# Mutations in a minibinder against a NifB/NifX family protein

The target was a NifB/NifX family molybdenum-iron cluster-binding protein from Euryarchaeota.

Target sequence: MKLAVTFSDGEVFGHFGKTEEFKIYEINDGKIMSSTVKDTGGRGHGDIVNFLKEENIDVLICGGLGNGAKNLIEANGIRLYSGITGSADKVAEEFAAGRLSRCTDANCKEHDDGHDCSCGCH

Starting binder sequence: SQAAIVARRRRIVRKAVQQALPQLSDENRQFLLYVFRNDPFPTEQDFEDFQLVIDFLLEEDRARRAAAANQ

Folding the sequences together gives this model.
């Protein structure tokens, strides 16, 4: 399976529509088999989702994105983990190990302290 | 005010949606309307990413038409 992480300088990048690079991981049996950093080629915002499709990405990890972009990515069959920060490599390792929780909704933004927002932002 | 900022984002997005709708297939038109209607108080992130959605849907429909013409 292929995982893409929005990427800047070793870290998960915070703005999906502005991301210039992805770190792409090949994962088998809970292990990262290889990784590479790819430039989106200066494609503009509409082409980022096409880039992910062309790279055969199964899962996307990102920092922040708008609800429209979230819906679009999921409509294209890509699993999404959003609200993620920190080292891209560490986050990818947590995902491969099954320890990264999905944070895919706006509840984190609504200040709902009683809601279990399962962000894997550790 | 924050309410004024959100209202302006909504107005700008609405205009962009209205301009895109005549160019979209029925399926992509319904998707865009769904996204717009479900975001009445757009955050800055929603606003920044909204053009990405419009651009993707327009290009998807163009690519679909081009593929049909080549088949």
């Amino acid at each position: 399976m292929k995982l893409a992480v929005t990427f800047s300088d070793g870290e998960v990048f915070g703005h999906f529509g502005k991301t210039e690079e992805f770190k792409i991981y090949e994962i088998n049996d809970g292990k990262i088999m290889s990784s590479t950093v790819k430039d989106t080629g200066g494609r503009g915002h509409g082409d980022i989702v096409n880039f992910l499709k062309e790279e055969n990405i199964d899962v996307l990890i990102c920092g922040g994105l708008g609800n429209g972009a979230k819906n679009l990515i999921e409509a294209n069959g890509i699993r999404l983990y959003s609200g993620i920060t920190g080292s891209a490599d560490k986050v990818a390792e947590e995902f491969a190990a099954g320890r990264l929780s999905r944070c895919t909704d706006a509840n984190c933004k609504e200040h709902d302290d009683g809601h279990d927002c399962s962000c894997g932002c550790h | 005010s924050q309410a004024a900022i959100v209202a302006r984002r909504r107005r700008i997005v609405r205009k962009a949606v209205q301009q895109a709708l005549p160019q979209l297939s029925d399926e992509n038109r319904q998707f865009l309307l769904y996204v717009f209607r479900n975001d009445p108080f757009p955050t800055e992130q929603d606003f920044e990413d909204f053009q990405l959605v419009i651009d993707f849907l327009l290009e998807e429909d163009r690519a679909r038409r081009a593929a049909a013409a080549n088949q």

All structures and binding changes described here were predicted by computation, and none was measured.

## L52Y

L52Y was predicted to disfavor complex formation. In the starting design, Leu52 on the binder's third helix rested against target Phe16 and His45. Tyrosine kept these partners, reached Gly46, Ile48, Val49 and Leu72, and hydrogen-bonded to the target backbone at His45 and Val49. However, binder Phe56 lost contact with target Asn50, suggesting that the larger ring disturbed neighboring packing. The starting design remained the baseline.

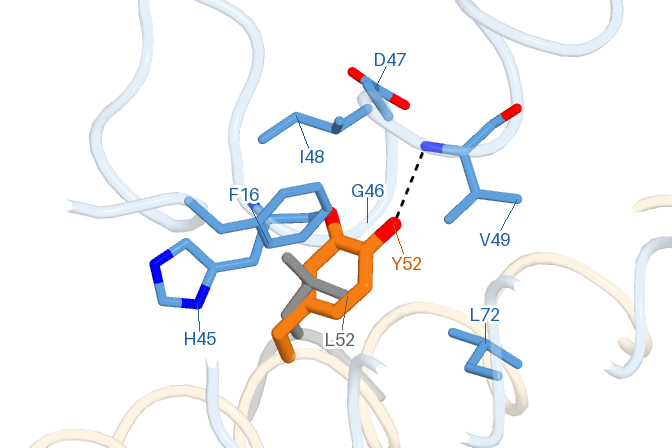
L52Y near target Phe16, His45 and Val49, with the old side chain in gray, the new one in orange and target residues in blue. These views use one predicted model apiece and draw its polar contacts as dashes; the text follows the consensus of the predictions, so the two can differ.

## V35M

Once V35M was introduced, the modelled interaction weakened. Val35, on the binder's second helix, had only grazed target Gly68 and Asn71. The mutant could not be placed reliably on the target, so a lack of room for the longer methionine was only a possible explanation.

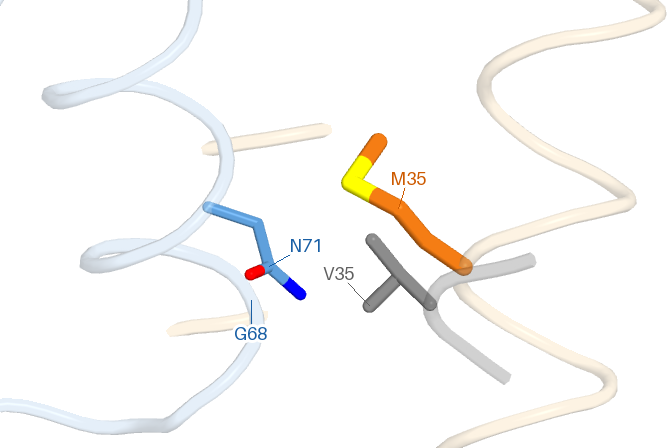
V35M beside target Gly68 and Asn71.

## D46E

D46E seemed to diminish predicted affinity. Asp46, on the binder's third helix, had formed a hydrogen bond with the backbone of target Asn67. Glutamate preserves the charge but is one methylene longer, which may have spoiled that geometry, although no dependable structure of the mutant complex emerged.

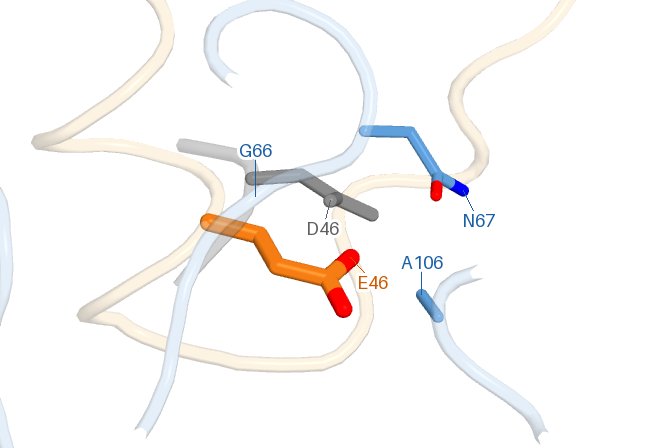
D46E with target Gly66, Asn67 and Ala106.

## V35A+Q45Y+F56I

The V35A+Q45Y+F56I mutant showed greatly reduced binding in the model. In the baseline, binder Gln45 lay against target Gly64 and Leu65 and hydrogen-bonded to the Gly64 backbone. Farther along the third helix, Phe56 covered target Val49, Asn50 and Leu72, whereas binder Val35 made only marginal contact. The mutant's binding mode was uncertain, and the loss could not be assigned to any one mutation.

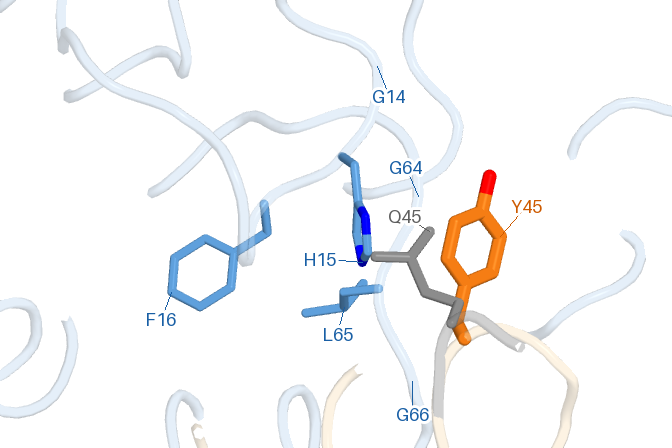
Q45Y near target His15, Gly64 and Leu65.

## D49Q

According to the prediction, D49Q made the binder much worse at holding the target. Asp49, on the binder's third helix, had fitted against target Gly66 and Ala69 and hydrogen-bonded to the Gly66 backbone. The mutant had no well-defined placement. A short carboxylate is a good partner for exposed backbone amides, and the longer, neutral glutamine probably suited this glycine-rich stretch poorly.

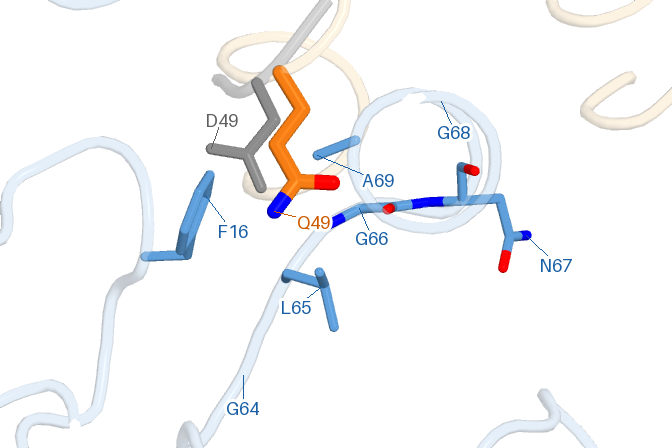
D49Q, overlaid on the baseline pose, near target Gly66, Gly68 and Ala69.

## Q45K

Q45K likely favored complex formation, as modelled. Binder Lys45 gave up the glutamine's hydrogen bond to target Gly64, but stayed against Gly64 and Leu65 and also reached His15. Binder Asp49 gained both packing and a hydrogen bond with that histidine. The closer engagement of His15, the added positive charge, or both may have contributed. This mutant became the baseline.

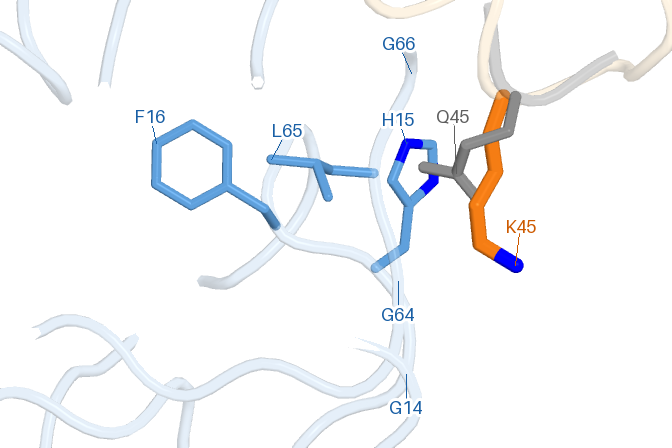
Q45K with target His15, Gly64 and Leu65.

## E48N

Once E48N was introduced, the predicted interaction weakened sharply. Glu48, on the binder's third helix, had formed a salt bridge with target Lys18. Neutral asparagine cannot supply that pairing, a plausible cause of the loss, though the mutant's contacts could not be established.

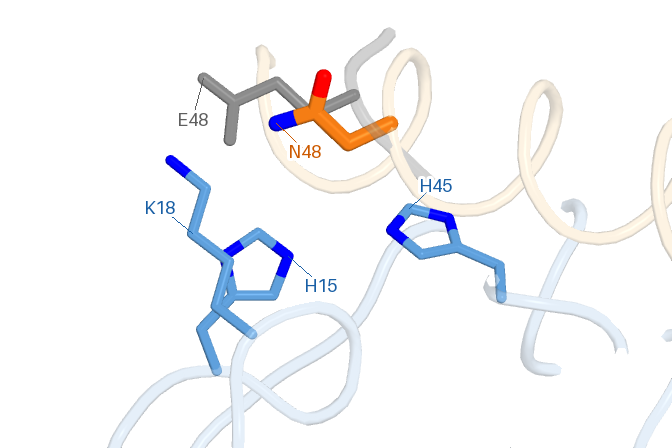
E48N, overlaid on the baseline pose, near target His15, Lys18 and His45.

## K45I

K45I seemed to diminish computed affinity substantially. Binder Ile45 still touched target His15 and Leu65 but no longer reached Gly64. In this background, the length or charge of lysine apparently offered something that a branched hydrophobic side chain did not. Lys45 was retained.

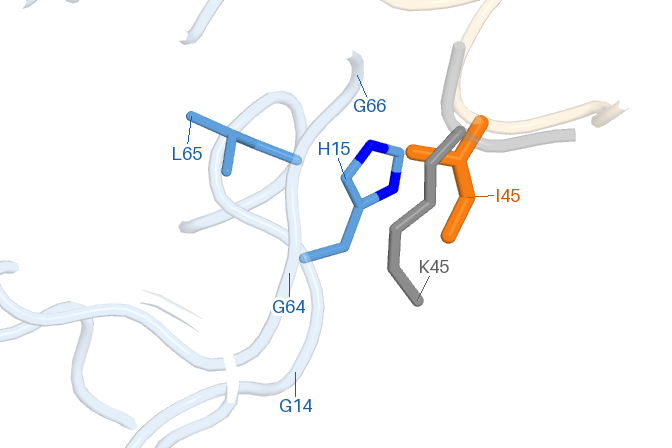
K45I beside target His15, Gly64 and Leu65.

## L52Y on the Q45K background

The L52Y mutant of the new baseline showed greatly reduced predicted binding. Binder Leu52 had again rested on target Phe16 and His45, but this time tyrosine yielded no trustworthy arrangement of the complex. Losses in both backgrounds suggested that the site accommodated leucine better than a large, polar aromatic group.

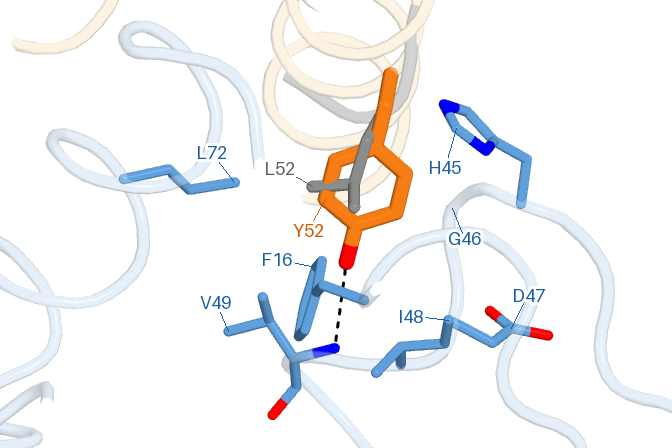
L52Y with target Phe16, His45, Val49 and Leu72.

## D39G

According to the prediction, D39G left the binder far less able to hold the target. Asp39, in the loop between the binder's second and third helices, had hydrogen-bonded to the backbone of target Gly68. Glycine removes the side chain and increases flexibility. Either effect could have mattered, and the modelled complex was too uncertain to distinguish them.

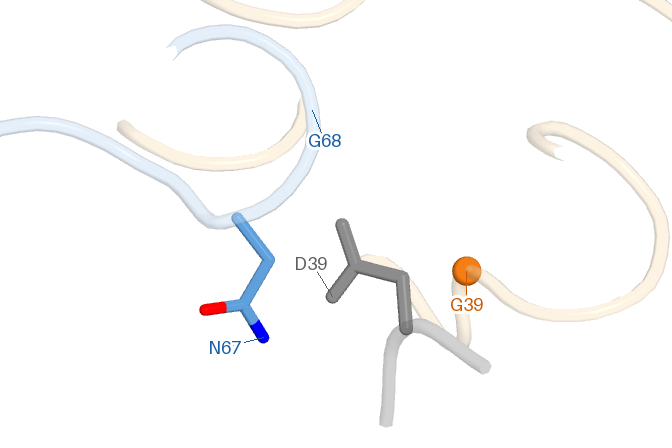
D39G beside target Asn67 and Gly68.

## K45Q+Q51M+E59S

K45Q+Q51M+E59S was expected to strongly disfavor complex formation. Restoring binder Gln45 recovered the hydrogen bond to target Gly64, but both this residue and binder Asp49 lost their hold on target His15. Positions 51 and 59 of the third helix had no persistent target contact before or after mutation. The result was consistent with a role for His15, although the reversion was not separated from the other mutations.

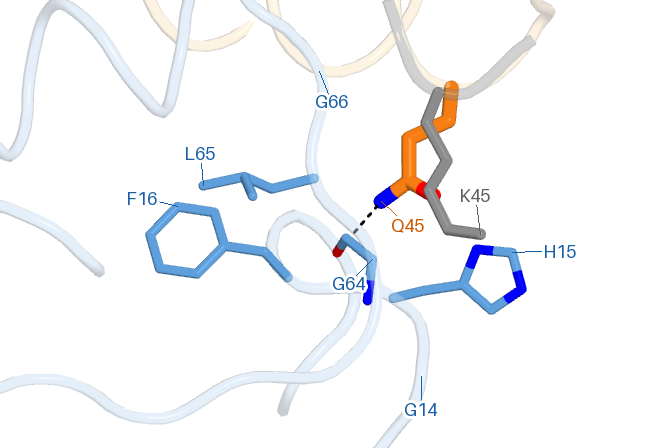
K45Q near target His15, Gly64 and Leu65.

## K45E

Once K45E was introduced, the computed interaction became much weaker. Binder Glu45 remained against target Gly64 and Leu65 but lost His15. Elsewhere, binder Asp46 gained contact with target Gly66, while Phe31 on the second helix parted from target Ala75. Another negative charge near binder Asp46, Glu48 and Asp49 may have compounded the lost packing.

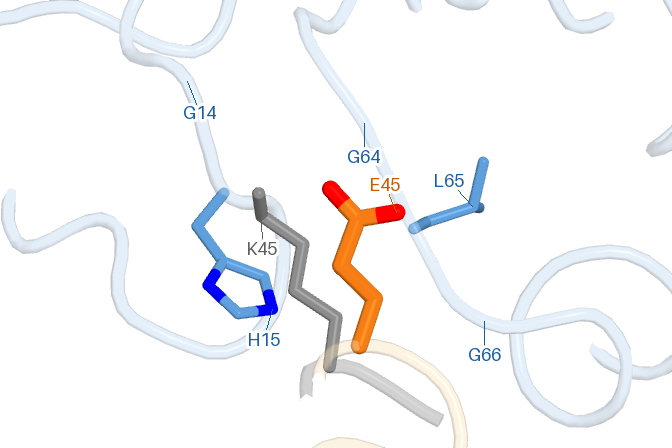
K45E with target His15, Gly64, Leu65 and Gly66.

## E27K+K45I+Q51F

E27K+K45I+Q51F seemed to enhance predicted affinity. As in the single mutant, binder Ile45 contacted target His15 and Leu65 and lost Gly64. Binder Phe51 brushed target His45, where Gln51 had made no lasting contact, and position 27 on the second helix engaged the target with neither side chain.

Because K45I alone had been strongly unfavorable, E27K, Q51F or both presumably offset its cost or changed its effect. Their sparse contacts did not explain how. All three mutations entered the baseline.

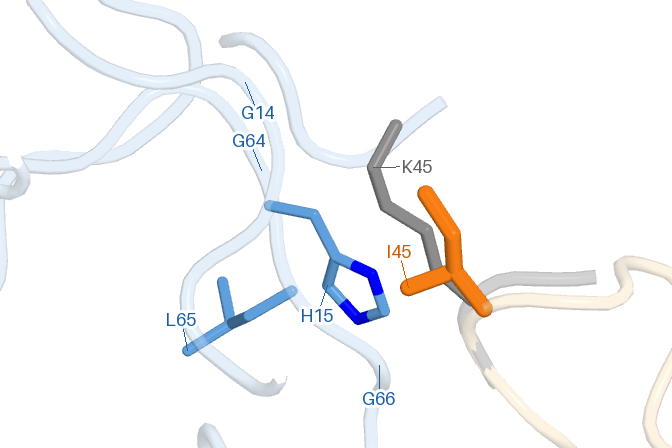
K45I in the triple mutant, near target His15, Gly64 and Leu65.

## E48N+F56W+L57M

The E48N+F56W+L57M mutant showed much poorer modelled binding. Binder Asn48 touched target His15 and Lys18 and made a backbone hydrogen bond with target His45, but the salt bridge was gone. Binder Trp56 kept target Val49 and Leu72 while exchanging Asn50 for the target's Leu52, Lys53 and Asn76. Binder Met57, like the leucine before it, only skimmed target Leu72.

Nearby, binder Asp49 gained a hydrogen bond to the backbone of target Gly17 but lost packing against His15, and binder Leu52 reached target Ile48 and Val49. The earlier E48N result made the missing salt bridge a likely contributor, although the bulk of tryptophan may also have mattered. None of these mutations was kept.

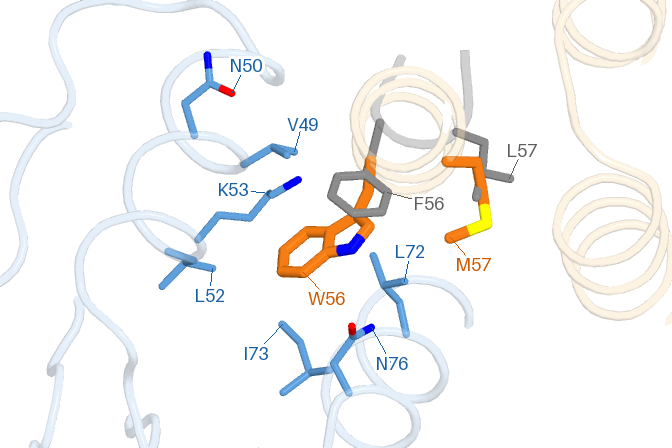
F56W and L57M near target Val49, Asn50, Lys53, Leu72 and Asn76.

## P42S

According to the prediction, P42S made the binder better at holding the target. Neither proline nor serine at this loop position contacted the target consistently. In the mutant, however, binder Pro40 settled against target Asn67, and binder Asp39 formed the hydrogen bond to the target Gly68 backbone seen in an earlier baseline. Removing proline's constraint may have let the loop fit more closely. P42S was carried forward.

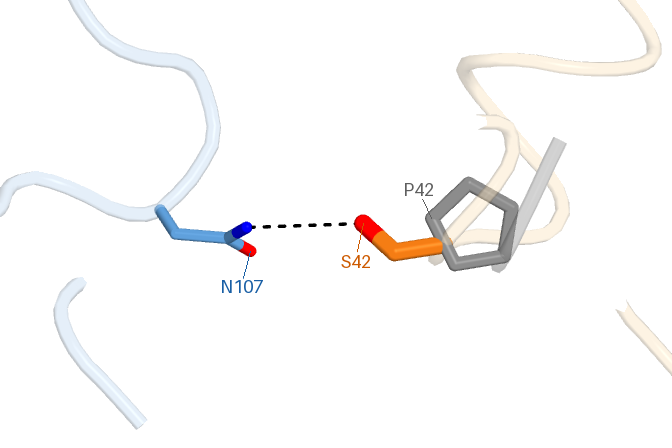
P42S with target Asn107.

## D46S

D46S likely disfavored complex formation by a wide margin in the model. Binder Ser46 lost the aspartate's hydrogen bond to the backbone of target Asn67 and made only glancing contact with Gly66 and Asn67. Binder Pro40 also came away from Asn67. Together with D46E, this suggested that the site required both the length and the carboxylate of aspartate.

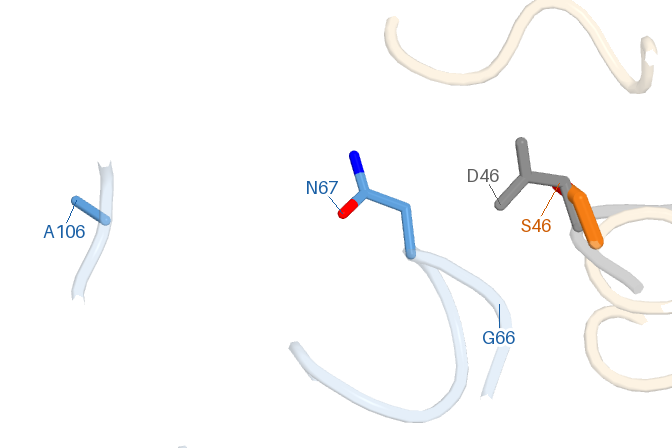
D46S near target Gly66, Asn67 and Ala106.

## E48D

Once E48D was introduced, the predicted interaction persisted essentially unaltered. Binder Glu48 had leaned on target His15 and paired with Lys18, whereas the shorter Asp48 scarcely reached either. Given the large loss with asparagine, a negative charge near Lys18 may have mattered more than a direct salt bridge. The baseline kept Glu48.

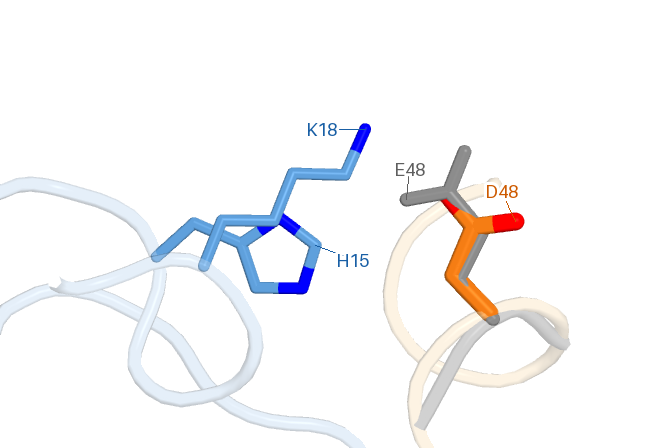
E48D beside target His15 and Lys18.

## E27K+P42S+Q45I+Q51F

The best design differed from the start by E27K+P42S+Q45I+Q51F. It was predicted to bind far better than the starting binder, and its interface was modelled with confidence.

Final binder sequence: SQAAIVARRRRIVRKAVQQALPQLSDKNRQFLLYVFRNDPFSTEIDFEDFFLVIDFLLEEDRARRAAAANQ

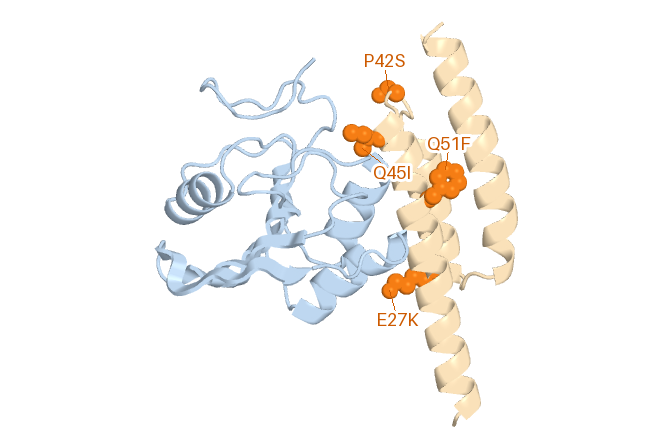
The final complex, with the target in pale blue, the binder in pale orange and side chains that differ from the start as orange spheres.

The predictions favored a binder that presented short acidic side chains to the target backbone, with Asp49 meeting target Gly66, Asp46 meeting Asn67 and Asp39 meeting Gly68. Every replacement tried at these aspartates lowered predicted binding. Asp49 also hydrogen-bonded to target His15, and position 48 favored either glutamate or aspartate near target Lys18.

Hydrophobic packing came from binder Leu52 on target Phe16 and His45, and from binder Phe31, Val53 and Phe56 around target Leu72. Binder Val35 lay against target Gly68 and Asn71, and binder Asp55 hydrogen-bonded to target His45. Phe31, Val53 and Asp55 were never varied, and Phe56 changed only in combinations, so their requirements were less certain.

At binder position 45, the favored side chains reached target His15 and Leu65: lysine, or isoleucine when accompanied by E27K+Q51F. Serine was preferred to proline at loop position 42. The predictions argued against methionine at 35, glutamate at 45, neutral asparagine at 48 and tyrosine at 52. Overall, they favored preserving the acidic anchors and a close-fitting loop over enlarging side chains merely to touch more of the target.